Student: How does a binder hold a surface where oily side chains lie among acids and bases, which are costly to bury without partners? The target is the TATA-box-binding protein of a Euryarchaeota archaeon, possibly just one domain.

Target sequence: MSDEGLKSENGEMLAEFSLGKAVLLELANERFNDINLDNNINALRIDAKRHECRIILFSNGKGIVLGQKSRKVIELAVSYWKNLLEKEGTLA

Starting nanobody, numbered sequentially: QVQLVESGGGLVQPGGSLRLSCAASGFEFIANIMNWYRQVPGQGLEWVTSILPDDVAFYADSVKGRFTVSRDNPKSTVSLQMNSLKPEDTGVYYCMAFDAKYGGERHWGQGTQVTVSS

Predicted starting complex, target first:
Amino acid sequence: MSDEGLKSENGEMLAEFSLGKAVLLELANERFNDINLDNNINALRIDAKRHECRIILFSNGKGIVLGQKSRKVIELAVSYWKNLLEKEGTLA
Amino acid sequence: QVQLVESGGGLVQPGGSLRLSCAASGFEFIANIMNWYRQVPGQGLEWVTSILPDDVAFYADSVKGRFTVSRDNPKSTVSLQMNSLKPEDTGVYYCMAFDAKYGGERHWGQGTQVTVSS
């Protein structure tokens, strides 16, 4: 997990990550209620309610996490969704 | 060529307001997440706000309720309305475009100075 995001003094940050695999955007959009495809940026918007954040995930497997203060929780959120996406066959 | 040009900075008293603007060219504006960062004297670069193509915005806690980011996609501009300014907001404000579709490239402007002083 990359933790190269920039962090404000009060904890909210734009955290970058990479899954290391491409993402089948249309399939993921079909398989998950918490995922919506944003055609303007060709990326998934994931409502990560369990971890109180939002994930923006691009087709090349790179993404950003918004709205979370804790680096540890960010890492958990990314790992959680990577596992779910992989189990549904939406990572290539 | 990619170009981001910030404007609207200046000297203002505490409690005052400024509106920053960032004019973008040379890339697919609608495909980018637009961002404002600031360089505070004696500190590193600090994230201020991000705005997605559909106007969904996120803010650092230190500016929530006082700053509002907006974007005008047809004009390829992003703006930052800064109200209730504090001396702690003093710094150089940078516009940044983030495009993860092309390998996560970041494009930075040259910055505009905001000084909040009595």
């Amino acid at each position: 997990m990359s933790d190269e995001g920039l962090k404000s003094e009060n904890g909210e940050m734009l955290a970058e990550f990479s899954l290391g695999k491409a993402v089948l955007l249309e399939l993921a959009n079909e398989r998950f209620n918490d995922i919506n495809l944003d055609n303007n940026i060709n990326a998934l918007r994931i409502d990560a309610k369990r971890h109180e954040c939002r994930i923006i995930l691009f087709s090349n497997g790179k993404g950003i996490v918004l709205g979370q203060k804790s680096r540890k929780v960010i890492e958990l959120a990314v790992s959680y969704w990577k596992n779910l996406l992989e189990k549904e066959g939406t990572l290539a | 060529q990619v170009q981001l040009v910030e404007s609207g900075g200046g000297l203002v008293q505490p409690g005052g307001s400024l509106r920053l603007s960032c004019a973008a060219s040379g890339f697919e504006f609608i495909a980018n997440i637009m961002n404002w960062y600031r360089q505070v004297p004696g500190q590193g670069l600090e994230w201020v706000t991000s705005i997605l193509p559909d106007d969904v915005a996120f803010y650092a806690d230190s500016v929530k309720g006082r700053f509002t980011v907006s974007r005008d996609n047809p004009k390829s501009t992003v703006s930052l309305q800064m109200n209730s300014l504090k001396p702690e907001d003093t710094g150089v404000y940078y516009c940044m475009a983030f495009d993860a579709k092309y390998g996560g490239e970041r494009h930075w402007g040259q910055g505009t100075q905001v000084t909040v002083s009595s």

Tutor: Every structure and binding effect here comes from computation, not measurement. The starting nanobody has no reliable pose, so its contacts are unknown.

Student: Is the binder mutation K101S, in CDR3, a predicted upgrade or downgrade?

Tutor: Neither; a sideways move. The pose stays uncertain, and we keep lysine.

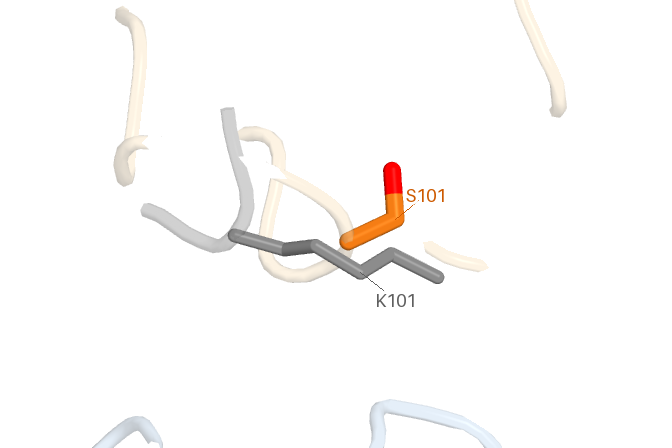
K101S, with no target residue near enough to draw; close-ups show old side chains in gray, new ones in orange and target residues in blue. Here and below, any dashes link polar atoms that lie close in one sampled model; the discussion ignores those that don't recur across predictions.

Student: Is F58K, in the binder's CDR2, expected to be favourable?

Tutor: Unfavourable, so it is dropped. Without a trustworthy pose, no contact explains why.

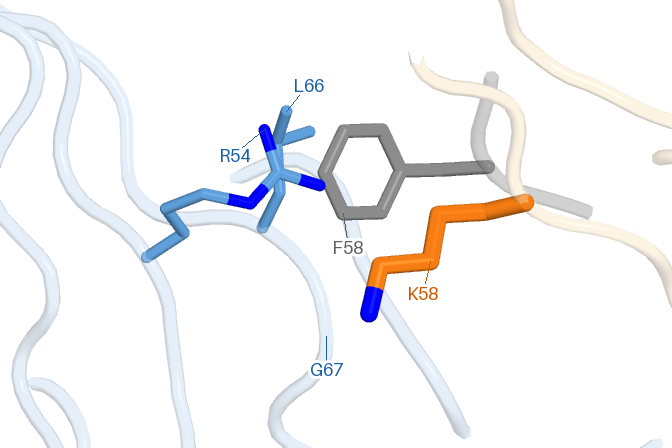
F58K with target R54, L66 and G67.

Student: Would L52G, also in CDR2, hurt the modelled grip?

Tutor: Yes, it would weaken it. Removing the side chain leaves the pose unresolved.

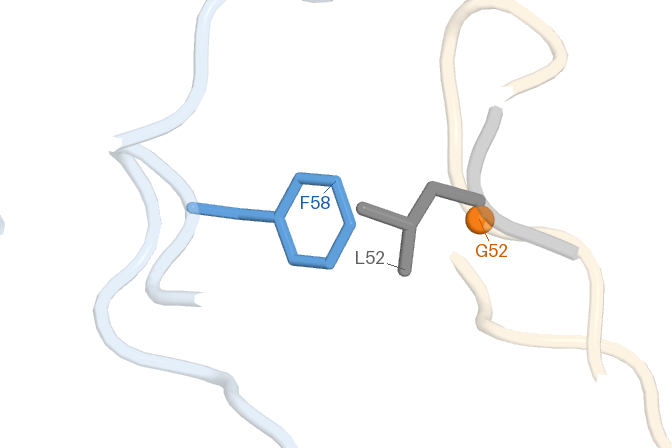
L52G with target F58, the old binder overlaid on the new pose.

Student: Is R106Y, in CDR3, a computed upgrade or downgrade?

Tutor: Neither. Trading the charge for a ring settles no pose, and arginine stays.

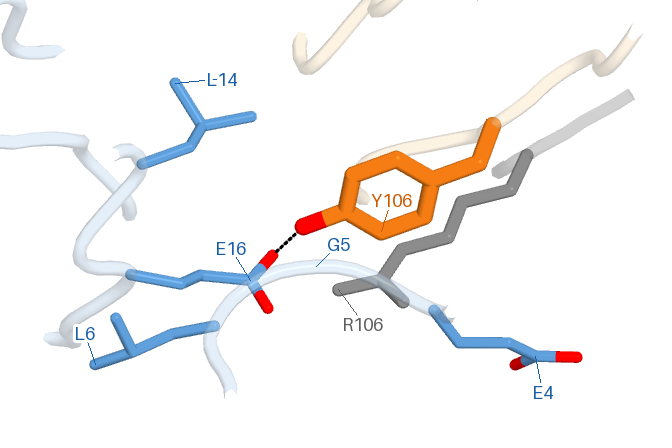
R106Y with target L6, L14 and E16.

Student: Is a positive charge in CDR2, from L52R, predicted to be favourable?

Tutor: Unfavourable. This mutant has no dependable contacts to interpret either.

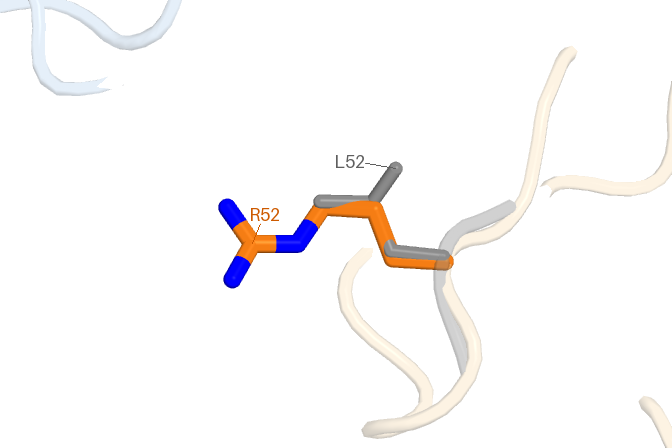
L52R, the old binder overlaid on the new pose, with no target residue near enough to draw.

Student: Would neutralising a CDR2 acid with D54N hurt the grip?

Tutor: No, predicted binding holds steady, though the placement remains doubtful. The start is still the best design so far.

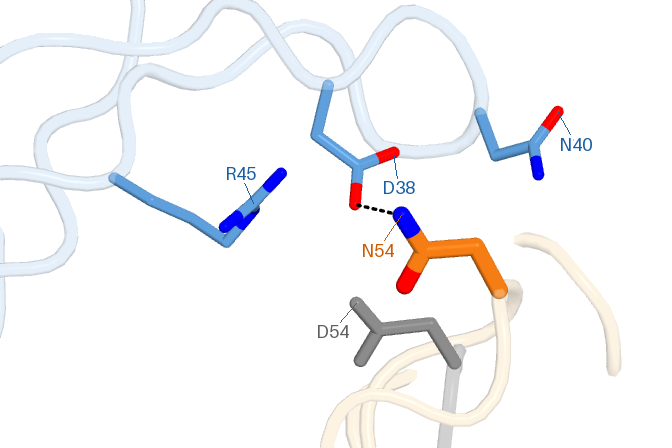
D54N with target D38, N40 and R45.

Student: Is adding bulk to CDR3 with G103W an upgrade or a downgrade?

Tutor: A sideways move in the model, again without a clear pose. Glycine stays.

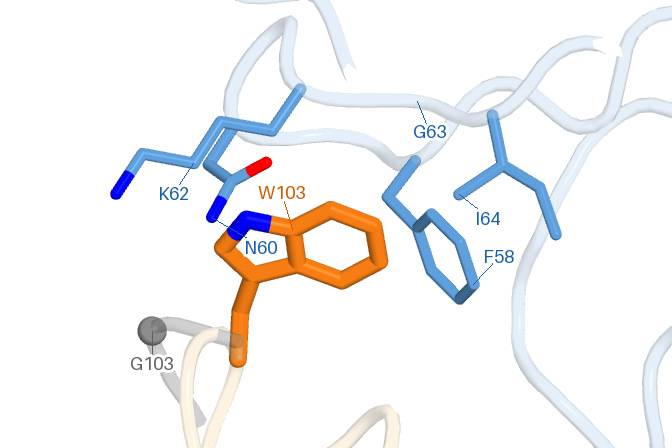
G103W with target F58, K62 and I64.

Student: Is P53Y, in CDR2, expected to be favourable?

Tutor: Favourable, and a credible pose appears. The tyrosine hydrogen-bonds to target D38 and N40 and rests against both and I41. Its ring and hydroxyl probably suit this partly polar edge, though losing proline may also free the loop. This becomes the best design so far.

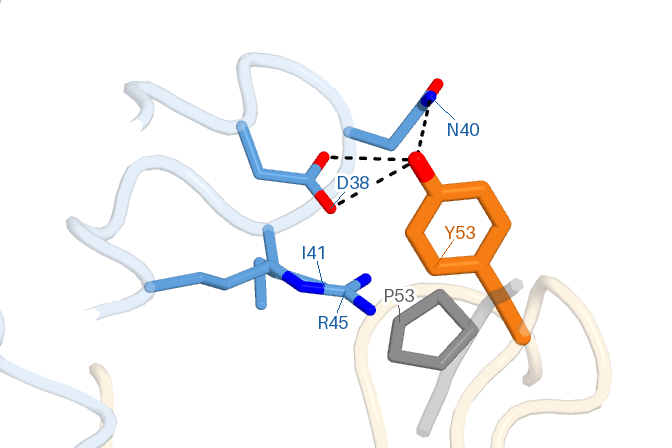
P53Y with target D38, N40, I41 and R45.

Student: In that design, binder L52 grazes target R45 and I56, while G104 in CDR3 skims target E16. Would L52D with G104L hurt the grip?

Tutor: No, predicted binding improves greatly, and both mutations are carried forward. D52 forms salt bridges with target R45 and R54 and touches L66. L104 lies against target F58, K62, G63 and I64.

The pose shifts: binder A31 gains a backbone hydrogen bond to target R45, binder I33 meets target I56 and L66, and binder Y53 loses its hydrogen bonds. Pairing charges and covering an oily patch both plausibly help, but this mutant cannot divide the credit.

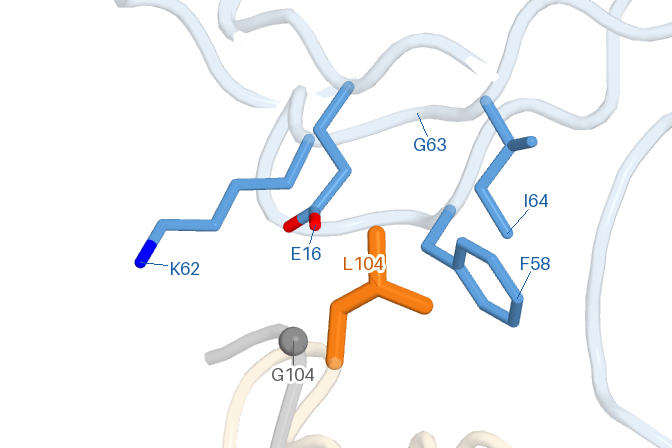
G104L with target E16, F58, K62, G63 and I64.

Student: Is D52L, reverting only the residue that bridges those arginines, an upgrade or a downgrade?

Tutor: A large predicted downgrade. Leucine only brushes target R45 and I56, the pose moves, and binder A31 loses its backbone bond. So aspartate matters in its own right, probably because the arginines need a negative partner.

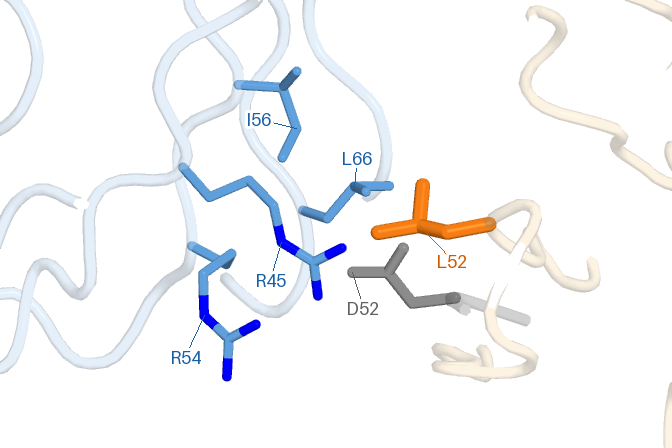
D52L with target R45, R54, I56 and L66.

Student: Binder A31, in CDR1, touches target N40 besides bonding to R45. Is A31Y favourable?

Tutor: Strongly unfavourable in the model. Tyrosine contacts target N40 and I41, but the backbone bond disappears, as does the hydrogen bond from binder framework residue Y37 to target E12. The ring may be too bulky for the loop to sit as before. We keep alanine.

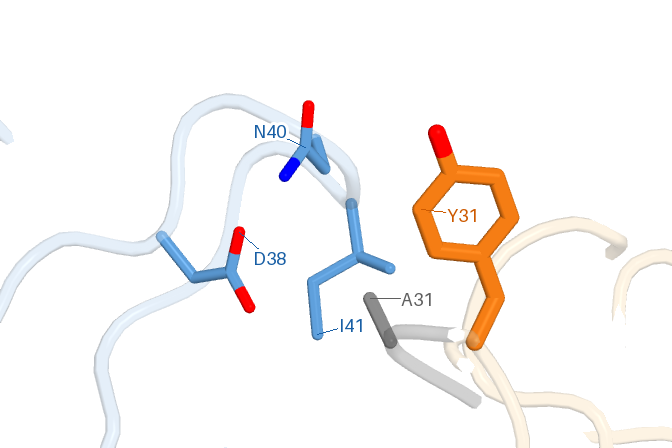
A31Y with target D38, N40 and I41.

Student: Binder E28, in CDR1, hardly reaches target N40, and L104 covers the patch around target F58 and I64. Would E28Y with L104Y hurt the grip?

Tutor: Yes, predicted binding weakens sharply. Y28 remains peripheral. Y104 contacts target E16, F58 and I64 and hydrogen-bonds to the G63 backbone, but the pose shifts, and binder A31 and Y37 lose their hydrogen bonds. This pair alone cannot say which mutation is responsible.

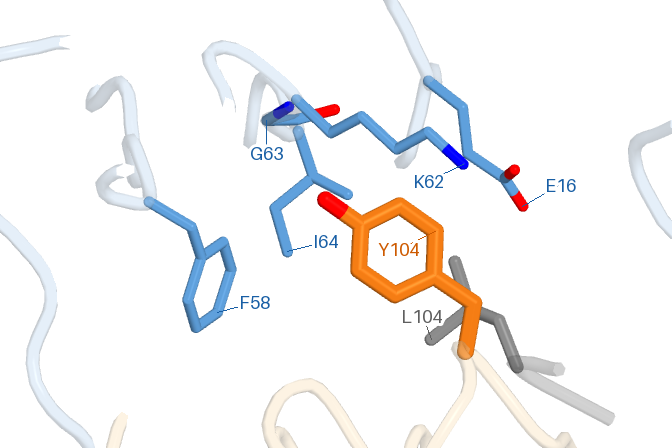
L104Y with target E16, F58, G63 and I64, the old binder overlaid on the new pose.

Student: Binder Y59, in CDR2, lightly touches target M13, and binder R106 forms a salt bridge with target E16. Is Y59K with R106Y an upgrade or a downgrade?

Tutor: A steep computed downgrade. K59 finds no lasting partner, while Y106 hydrogen-bonds to target E16 and leans on L14. The binder moves, and its I33 leaves target I56 and I64. Losing the salt bridge may contribute, but the mutations are not separated here. R106Y looked neutral earlier, though without a reliable pose.

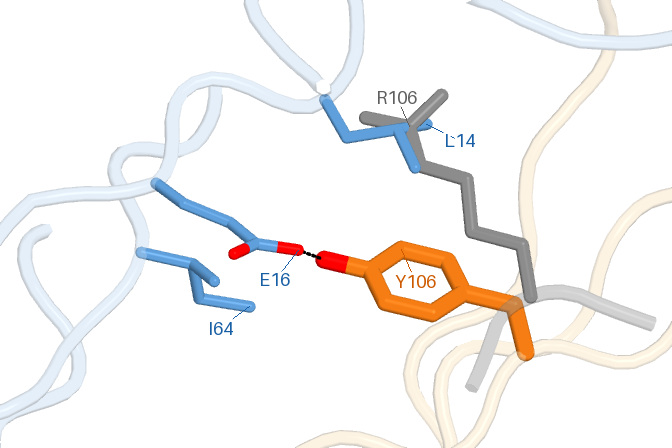
R106Y with target L14, E16 and I64, the old binder overlaid on the new pose.

Student: Is L104Y by itself favourable, replacing the leucine on target F58, K62, G63 and I64?

Tutor: Strongly unfavourable by prediction, so it needs no help from E28Y to do harm. Tyrosine again bonds to the target's G63 backbone, but loses K62, and the hydrogen bonds of binder A31 and Y37 go too. The longer, rigid side chain probably fits less well, and its new bond does not compensate.

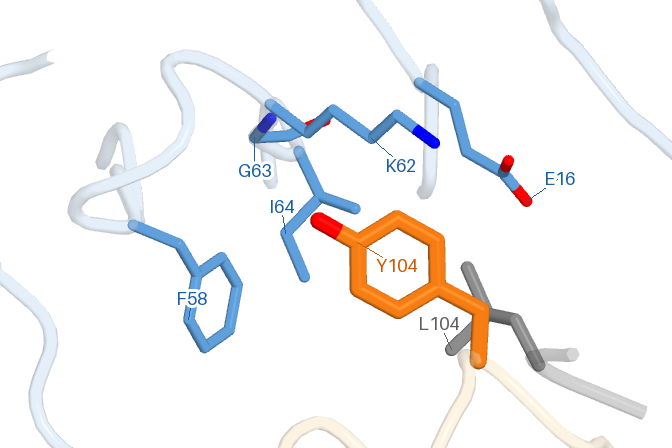
L104Y with target E16, F58, K62, G63 and I64.

Student: Would D52Q hurt the grip, putting a neutral polar group where aspartate bridges target R45 and R54?

Tutor: Yes, the modelled loss is large. Glutamine hydrogen-bonds to target R54 and touches I56 and L66, and binder D54 picks up a salt bridge to R45, yet binder A31 loses its backbone bond. Together with the leucine result, this suggests that the position needs aspartate's charge, perhaps also its short reach.

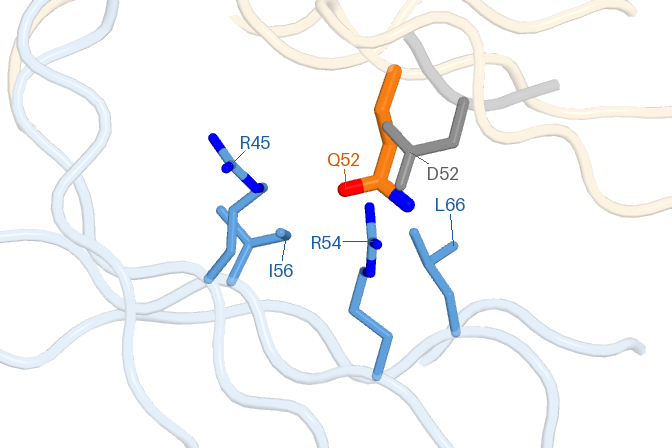
D52Q with target R45, R54, I56 and L66.

Student: Binder F58 rests on target M13, L66 and G67. Is F58Y an upgrade or a downgrade?

Tutor: A predicted upgrade, and now the best design so far. The ring keeps those contacts and adds a hydrogen bond to target R54. The hydroxyl likely finds a partner without disturbing the existing fit.

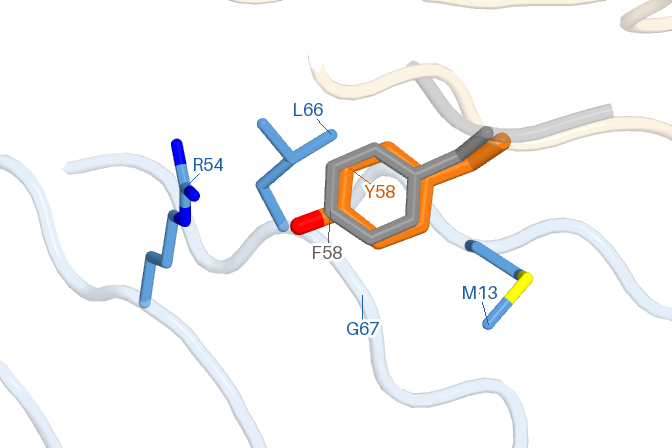
F58Y with target M13, R54, L66 and G67.

Student: Is A31G with Y58K favourable? It changes the alanine at target N40 and R45, and the tyrosine at target M13, R54, L66 and G67.

Tutor: Strongly unfavourable in the prediction, and no reliable pose survives. Glycine may loosen CDR1, while lysine removes the ring and could repel target R54. F58K also fared worse, but neither mutation can take sole blame here.

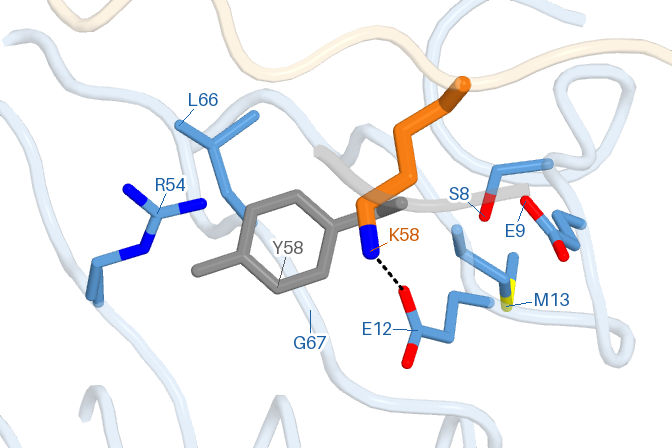
Y58K with target residues including M13, R54, L66 and G67.

Student: Which design is best overall?

Tutor: The one carrying L52D, P53Y, F58Y and G104L. It has a confident modelled interface and is predicted to bind far better than the start.

Final sequence: QVQLVESGGGLVQPGGSLRLSCAASGFEFIANIMNWYRQVPGQGLEWVTSIDYDDVAYYADSVKGRFTVSRDNPKSTVSLQMNSLKPEDTGVYYCMAFDAKYGLERHWGQGTQVTVSS

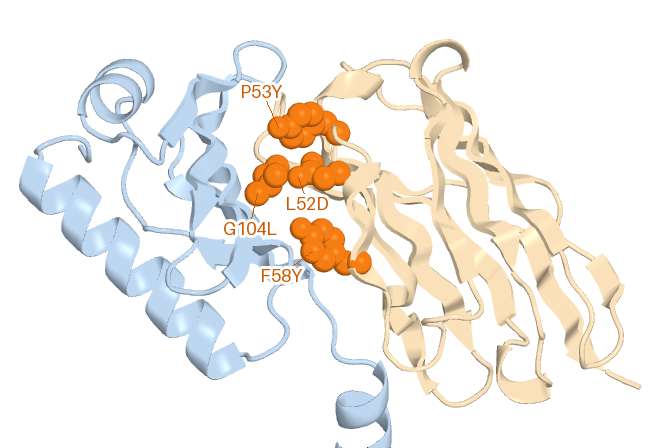
The final complex, target in pale blue and binder in pale orange, with side chains that differ from the start as orange spheres.

Student: What does this target want from a binder?

Tutor: The predictions favour a short acid at binder position 52, facing target R45 and R54, with binder D54 also pairing with R54. They favour tyrosine at 58, covering target M13 and L66 while bonding to R54, and leucine at 104 on the patch around target F58 and I64. Tyrosine at 53 helps establish a pose and ends up against target R45. Alanine suits 31, whose backbone bonds to that same arginine.

Around this core, binder I33 and F98 cover oily strand residues, and binder R106 pairs with target E16. The framework joins in, with Y37 and W47 at target E12 and D61 at target K69.

The predictions argue against leucine or glutamine in place of the acid at 52, tyrosine at 31 or 104, and probably lysine at 58. A new local contact is a poor bargain when it disrupts the rest of the interface.